# Redesigning a nanobody against a nucleotidyltransferase domain

The target is a nucleotidyltransferase domain-containing protein, and the binder is a nanobody. All the structures and binding outcomes here come from computation, and none has been measured.

Target sequence: MGAQRVVLFGSAARGNAGLSSDLDLLVVWDTPLDFLERTVEAYRRLQPRVALDLLVYTPAEMERLAGRPFIQRALEEGKVLYES

Starting nanobody: QVQLQESGGGVVGPGGSLRLACAFSGRNATRDSIAWFRQTPGEERDFVAAISGDGSQISYGDFVEGRFTITRDNAKNTVNLQMNFLKPEDTADYYCAAIKWGEYGRARFYWGQGTQVTVSS

Residues are numbered sequentially along each chain, without an antibody numbering scheme.

In the starting design, the nanobody's framework residues Phe37, Phe47 and Trp111 lie against a target helix carrying Val40, Tyr43 and Arg44. CDR2 sits near the target's Leu36 and Glu37. CDR3 reaches from that helix across the strand residues Asp53 to Tyr57 and on to Phe70. Each mutant is built from, and compared with, the current lead, meaning the best design so far.

## 1. Q57V and A107W

The binder's Gln57, in CDR2, grazes the target's Asp34 and Leu36, while Ala107, in CDR3, makes a backbone-to-backbone hydrogen bond with target Leu54. The mutant is predicted to bind far worse and has no reliable placement. Tryptophan may be too bulky so close to the strand, though the valine could contribute.

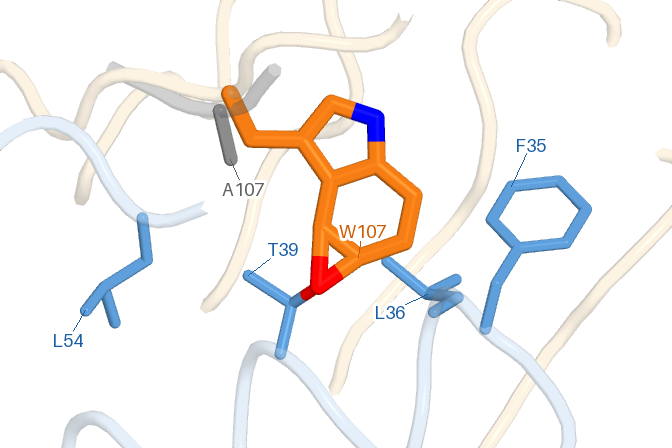
A107W near target Phe35, Leu36, Thr39 and Leu54, with the old side chain gray, the new one orange and target residues blue. Only one of the repeated predictions is pictured each time, with dashes for its possible hydrogen bonds; the text counts only contacts that most of the models share.

## 2. F109Y

Phe109, in the binder's CDR3, rests against the target's Thr39 and Tyr43. Adding a hydroxyl sends computed binding sharply down. Tyrosine keeps both neighbors and hydrogen-bonds to the Thr39 backbone, so the contacts don't explain the loss. Perhaps burying the hydroxyl costs more than the bond repays.

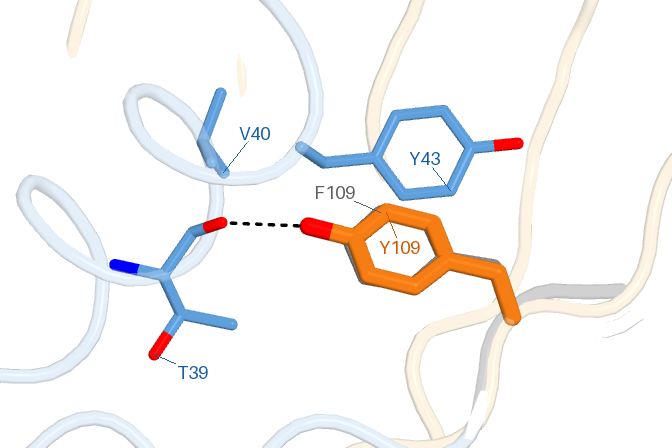
F109Y beside target Thr39, Val40 and Tyr43.

## 3. S52T and R106H

In the binder, CDR2's Ser52 brushes target Leu36, and CDR3's Arg106 lies across target Asp53 and Leu55. The pair is predicted to weaken binding. Threonine stays marginal, while histidine keeps Leu55 but loses Asp53. Reduced coverage of the strand may be responsible.

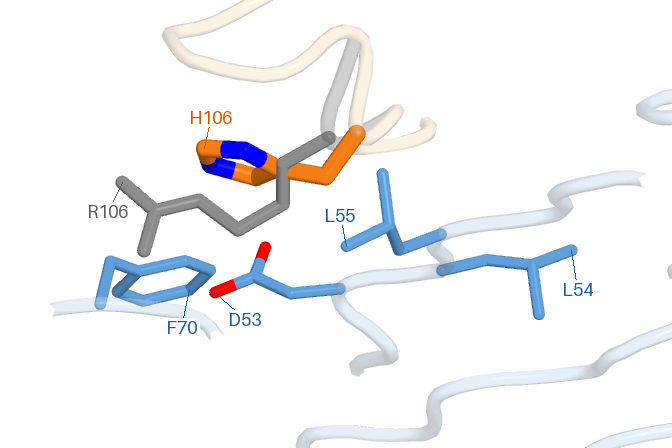
R106H with target Asp53, Leu54, Leu55 and Phe70.

## 4. R106G and F109L

These mutations replace the binder's Arg106, over target Asp53 and Leu55, and Phe109, against target Thr39 and Tyr43. Computed binding falls steeply, and the complex cannot be modelled with confidence. Shrinking both side chains probably strips away too much contact surface.

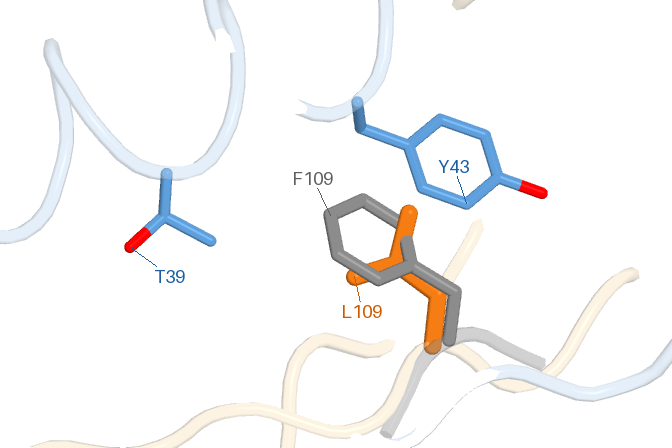
F109L near target Thr39 and Tyr43.

## 5. S59H

The binder's Ser59, in CDR2, touches target Glu37. With histidine there, predicted binding is about the same. The ring reaches the target's Leu36 and hydrogen-bonds to its Asp34 and Glu37. These bonds may simply replace ones to water, and the starting design remains the current lead.

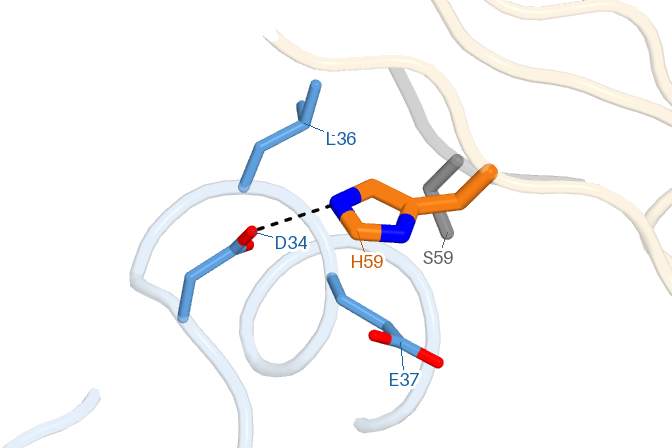
S59H facing target Asp34, Leu36 and Glu37.

## 6. Q57T and F109M

The binder's Gln57 skims target Asp34 and Leu36, and its Phe109 meets target Thr39 and Tyr43. This mutant is predicted to bind worse. Threonine settles against Leu36, and methionine stays on Tyr43, with a backbone hydrogen bond, but leaves Thr39. The binder's Trp111 also loses its hold on Tyr43, which may outweigh the gains.

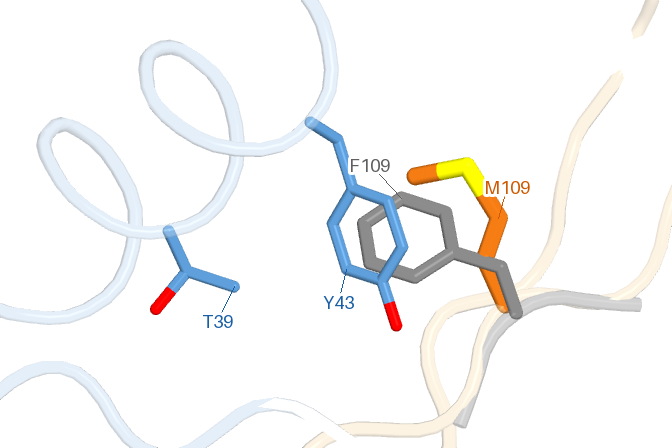
F109M alongside target Thr39 and Tyr43.

## 7. S59Y and Y104M

Binder Ser59 contacts target Glu37. In CDR3, Tyr104 leans on target Arg68 and Phe70, and makes a backbone hydrogen bond to Tyr57. Computed binding goes up, and both mutations enter the current lead.

Tyr59 spans the target's Asp34, Leu36 and Glu37, hydrogen-bonding to Asp34. Met104 keeps the old contacts and adds Leu65 and Ile71, suggesting that a flexible nonpolar chain fits this hydrophobic patch well. The binder's Arg106 also gains a salt bridge to target Asp24. Either mutation could account for the improvement.

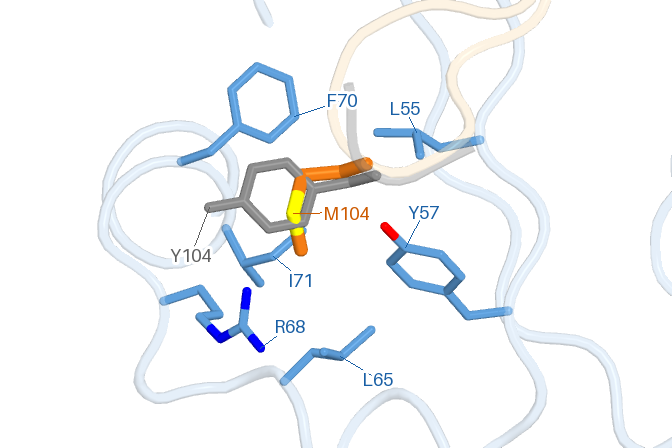
Y104M among target Leu55, Tyr57, Leu65, Arg68, Phe70 and Ile71.

## 8. W101R and F109M

Trp101, in the binder's CDR3, covers target Phe35, Leu36 and Thr39, while Phe109 adjoins Thr39 and Tyr43. Predicted binding hardly moves, so the current lead stays. Arginine retains only Phe35, and methionine only Tyr43. The binder's Ile99 now meets Phe35 and Thr39, and Ala107 meets Phe35, which may compensate.

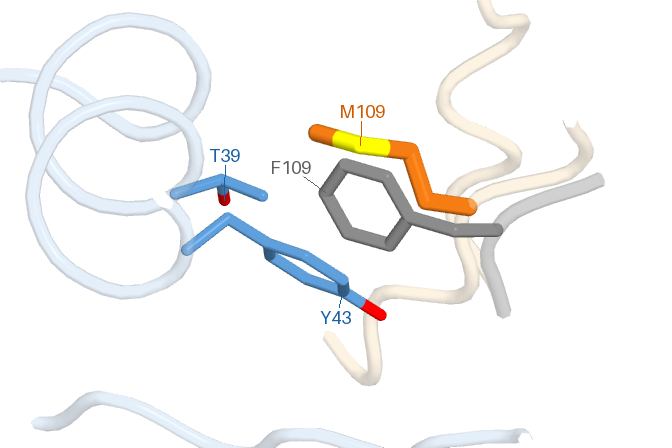
F109M next to target Thr39 and Tyr43.

## 9. Y59I and R108Y

Binder Tyr59 hydrogen-bonds to target Asp34, and Arg108, in CDR3, forms salt bridges with target Asp22 and Asp53. The swaps are predicted to weaken binding greatly. Isoleucine keeps Leu36 and Glu37 but loses Asp34, while Tyr108 touches Asp53 without charge pairing. The salt bridge from binder Asp46 to target Arg44 also disappears. These losses may add up, but their shares are unknown.

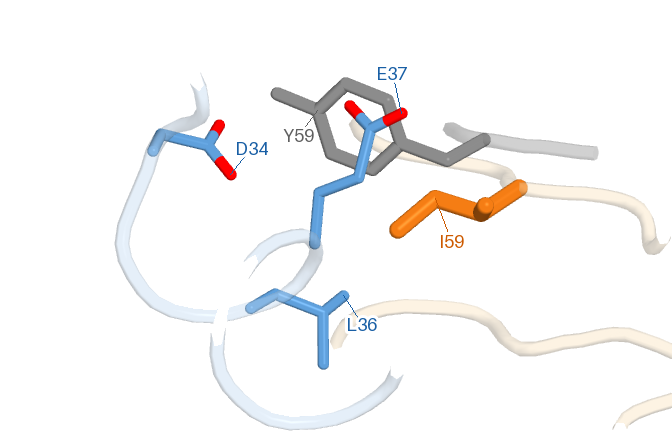
Y59I near target Asp34, Leu36 and Glu37.

## 10. F109W

Here the binder's Phe109, against target Thr39 and Tyr43, becomes a larger aromatic. Computed binding goes down. Tryptophan keeps both contacts and adds Val40, so lost contact is not the explanation. The bigger ring may fit awkwardly in this version of the loop.

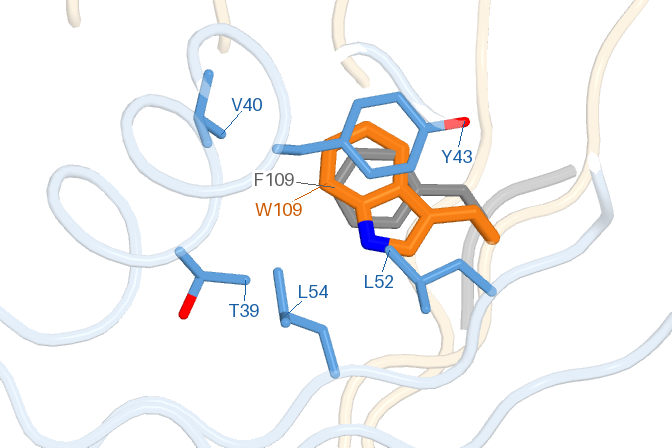
F109W with target Thr39, Val40, Tyr43, Leu52 and Leu54.

## 11. Y59N and F109V

The binder's Tyr59 covers target Asp34, Leu36 and Glu37, and its Phe109 sits by Thr39 and Tyr43. The mutant is predicted to bind much worse, with no dependable docking. Trading both rings for short side chains plausibly loosens both ends of the helix contact.

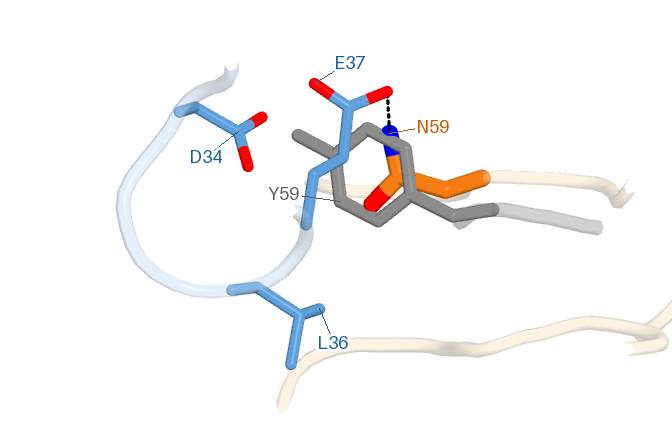
Y59N beside target Asp34, Leu36 and Glu37.

## 12. S52Y and R108M

Binder Ser52 only just reaches target Leu36, while Arg108 pairs with target Asp22 and Asp53. Computed binding stays level, and neither mutation is kept. Tyr52 hydrogen-bonds to Asp34 and the Leu36 backbone. Met108 touches Asp53 but gives up the salt bridges, and the binder's Arg106 now pairs with Asp53. Gains and losses may cancel.

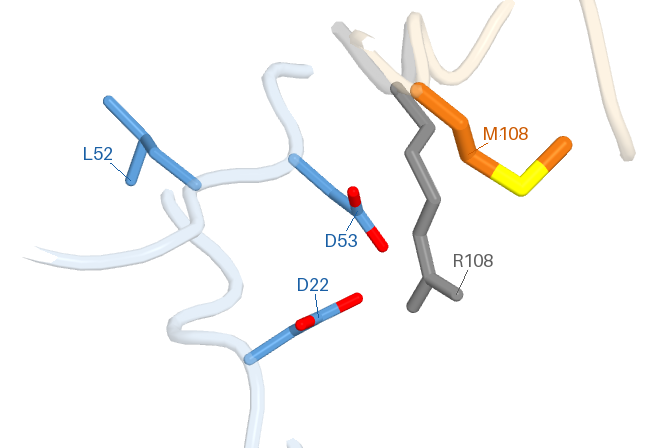
R108M near target Asp22, Leu52 and Asp53.

## 13. S33Y and R106W

Ser33, in the binder's CDR1, touches target Leu36 in the current lead. Arg106 bridges to target Asp24 and contacts Asp53, Leu55 and Phe70. The pair is predicted to weaken binding severely, leaving no trustworthy model of the complex. Either large ring could crowd the interface.

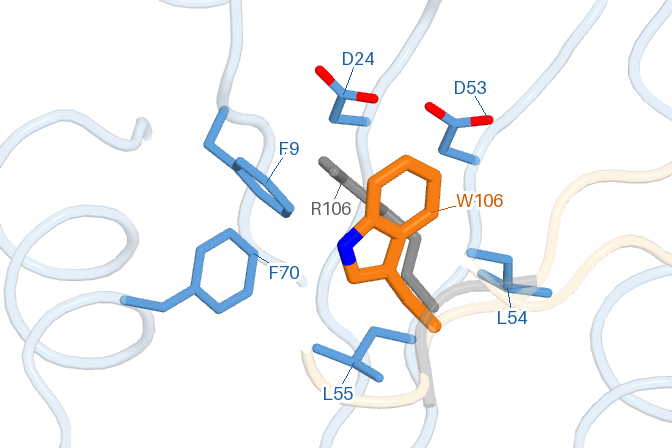
R106W amid target Phe9, Asp24, Asp53, Leu54, Leu55 and Phe70.

## 14. Y59T and F109D

Binder Tyr59 bonds to target Asp34, and Phe109 nestles against target Thr39 and Tyr43. Computed binding plunges, and the nanobody's position becomes uncertain. Aspartate would put a charge where a nonpolar ring sat, a likely penalty, and threonine may be too short to replace tyrosine.

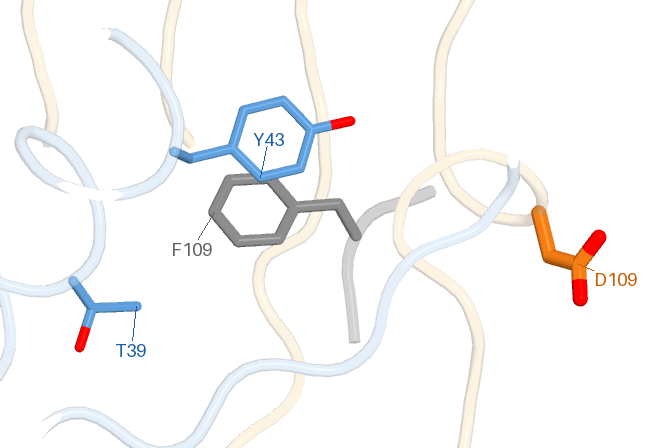
F109D near target Thr39 and Tyr43, with the mutant laid onto the current lead's pose.

## 15. F109G

This mutation removes the binder's Phe109 side chain from target Thr39 and Tyr43. The result is predicted to bind far worse. Glycine makes a backbone hydrogen bond to Tyr43, but the ring's packing is gone, as is the bond from binder Trp111 to Tyr43. Backbone bonding seems a poor substitute for filling this space.

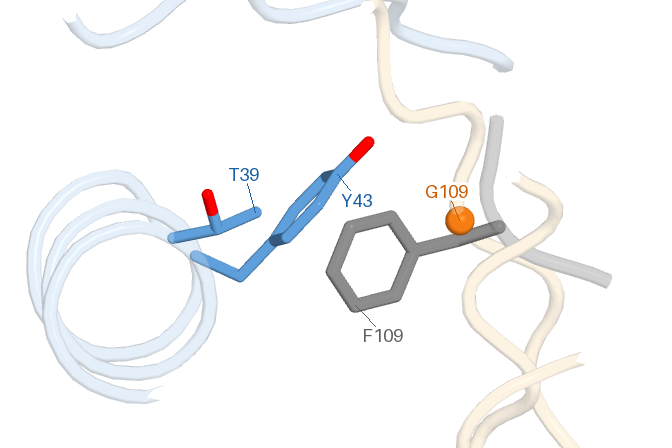
F109G by target Thr39 and Tyr43.

## 16. R106L

The binder's Arg106 forms a salt bridge with target Asp24 and lies against Asp53, Leu55 and Phe70. Leucine is predicted to strengthen binding, and this mutant becomes the current lead. Leu106 gives up Asp24 and Phe70 but fits along Asp53, Leu54 and Leu55. With only one mutation involved, this suggests that compact nonpolar packing on the strand is worth more than the charge pair.

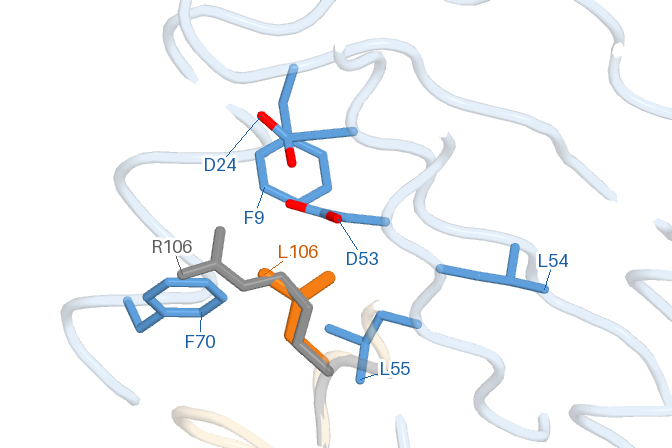
R106L with target Phe9, Asp24, Asp53, Leu54, Leu55 and Phe70.

## 17. S33W and F109M

Binder Ser33 sits against target Leu36, and Phe109 against target Thr39 and Tyr43. Computed binding drops heavily, and no convincing arrangement emerges. Methionine at 109 was tolerated alongside W101R, so crowding by Trp33 is the likelier cause, although it is not isolated.

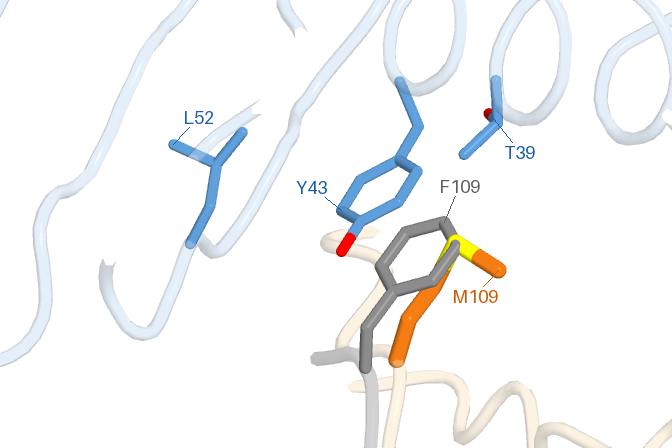
F109M near target Thr39, Tyr43 and Leu52.

## 18. A107S and F109W

The binder's Ala107 pairs backbones with target Leu54, while Phe109 contacts target Thr39 and Tyr43. This mutant is predicted to bind better and takes over as the current lead.

Ser107 keeps the backbone pairing and adds a side-chain hydrogen bond to the Leu54 backbone. Trp109 rests on Val40 and Tyr43, no longer on Thr39. Since F109W alone lowered computed binding in mutant 10, Ser107 or the inherited Leu106 may help the ring fit. Alternatively, the serine may supply the gain itself.

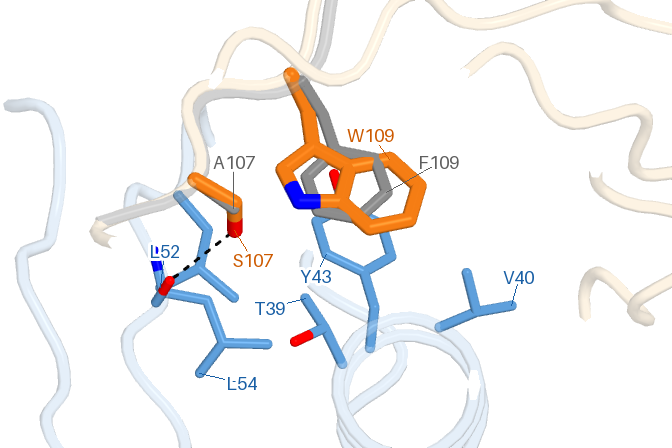
F109W and A107S with target Thr39, Val40, Tyr43, Leu52 and Leu54.

## 19. L106Y and S107A

Binder Leu106 lines target Asp53 to Leu55, and Ser107 hydrogen-bonds to the Leu54 backbone. Together the mutations are predicted to weaken binding drastically, and the binding geometry is unresolved. Tyrosine may fit the strand poorly, while alanine removes the hydroxyl that bonded to it.

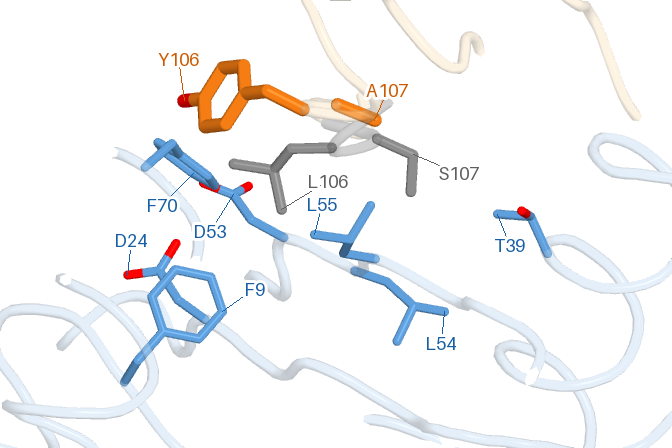
L106Y and S107A near target Asp24, Thr39, Asp53, Leu54 and Leu55, with the mutant laid onto the current lead's pose.

## What this target wants

The best design is mutant 18, carrying S59Y, Y104M, R106L, A107S and F109W. It is predicted to bind far better than the start, with a confidently modelled interface.

Final nanobody: QVQLQESGGGVVGPGGSLRLACAFSGRNATRDSIAWFRQTPGEERDFVAAISGDGSQIYYGDFVEGRFTITRDNAKNTVNLQMNFLKPEDTADYYCAAIKWGEMGLSRWYWGQGTQVTVSS

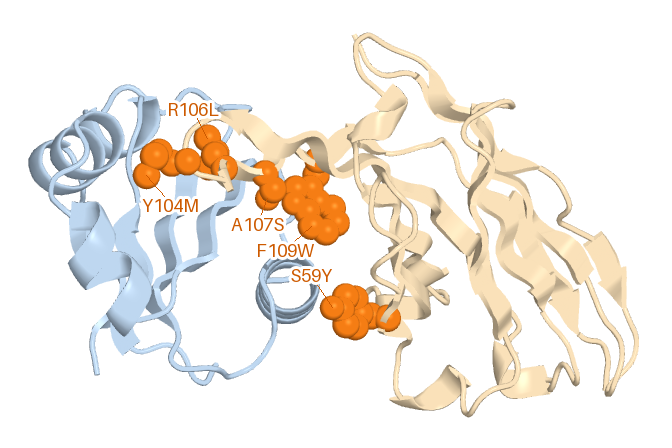
The whole final complex, with the target pale blue, the binder pale orange and side chains that differ from the start as orange spheres.

Along the target's Asp53 to Leu55 strand, the predictions favor a compact hydrophobic side chain at binder position 106, the one gain traced to a single mutation. They also favor a small hydrogen-bonding residue at 107. Arg108 keeps a salt bridge to target Asp53, though it was replaceable in one pairing.

Against the target's Val40 and Tyr43, the predictions favor a large, mostly nonpolar side chain at binder 109: phenylalanine, or tryptophan in the company of Leu106 and Ser107. The binder's Phe37, Asp46, Phe47 and Trp111 hold the same helix. On the flanks, the favored pair is methionine at 104, for the target's Leu65, Phe70 and Ile71, and tyrosine at 59, for its Asp34 and Leu36.

The predictions argue against tyrosine or glycine at binder 109. With less certainty, because these changes came in pairs, they also discourage valine or aspartate there, large rings at 33, 106 and 107, and swapping Tyr59 for a shorter residue. Extra hydrogen bonds alone do not reliably raise computed binding, and how a side chain fits among its neighbors appears to matter more.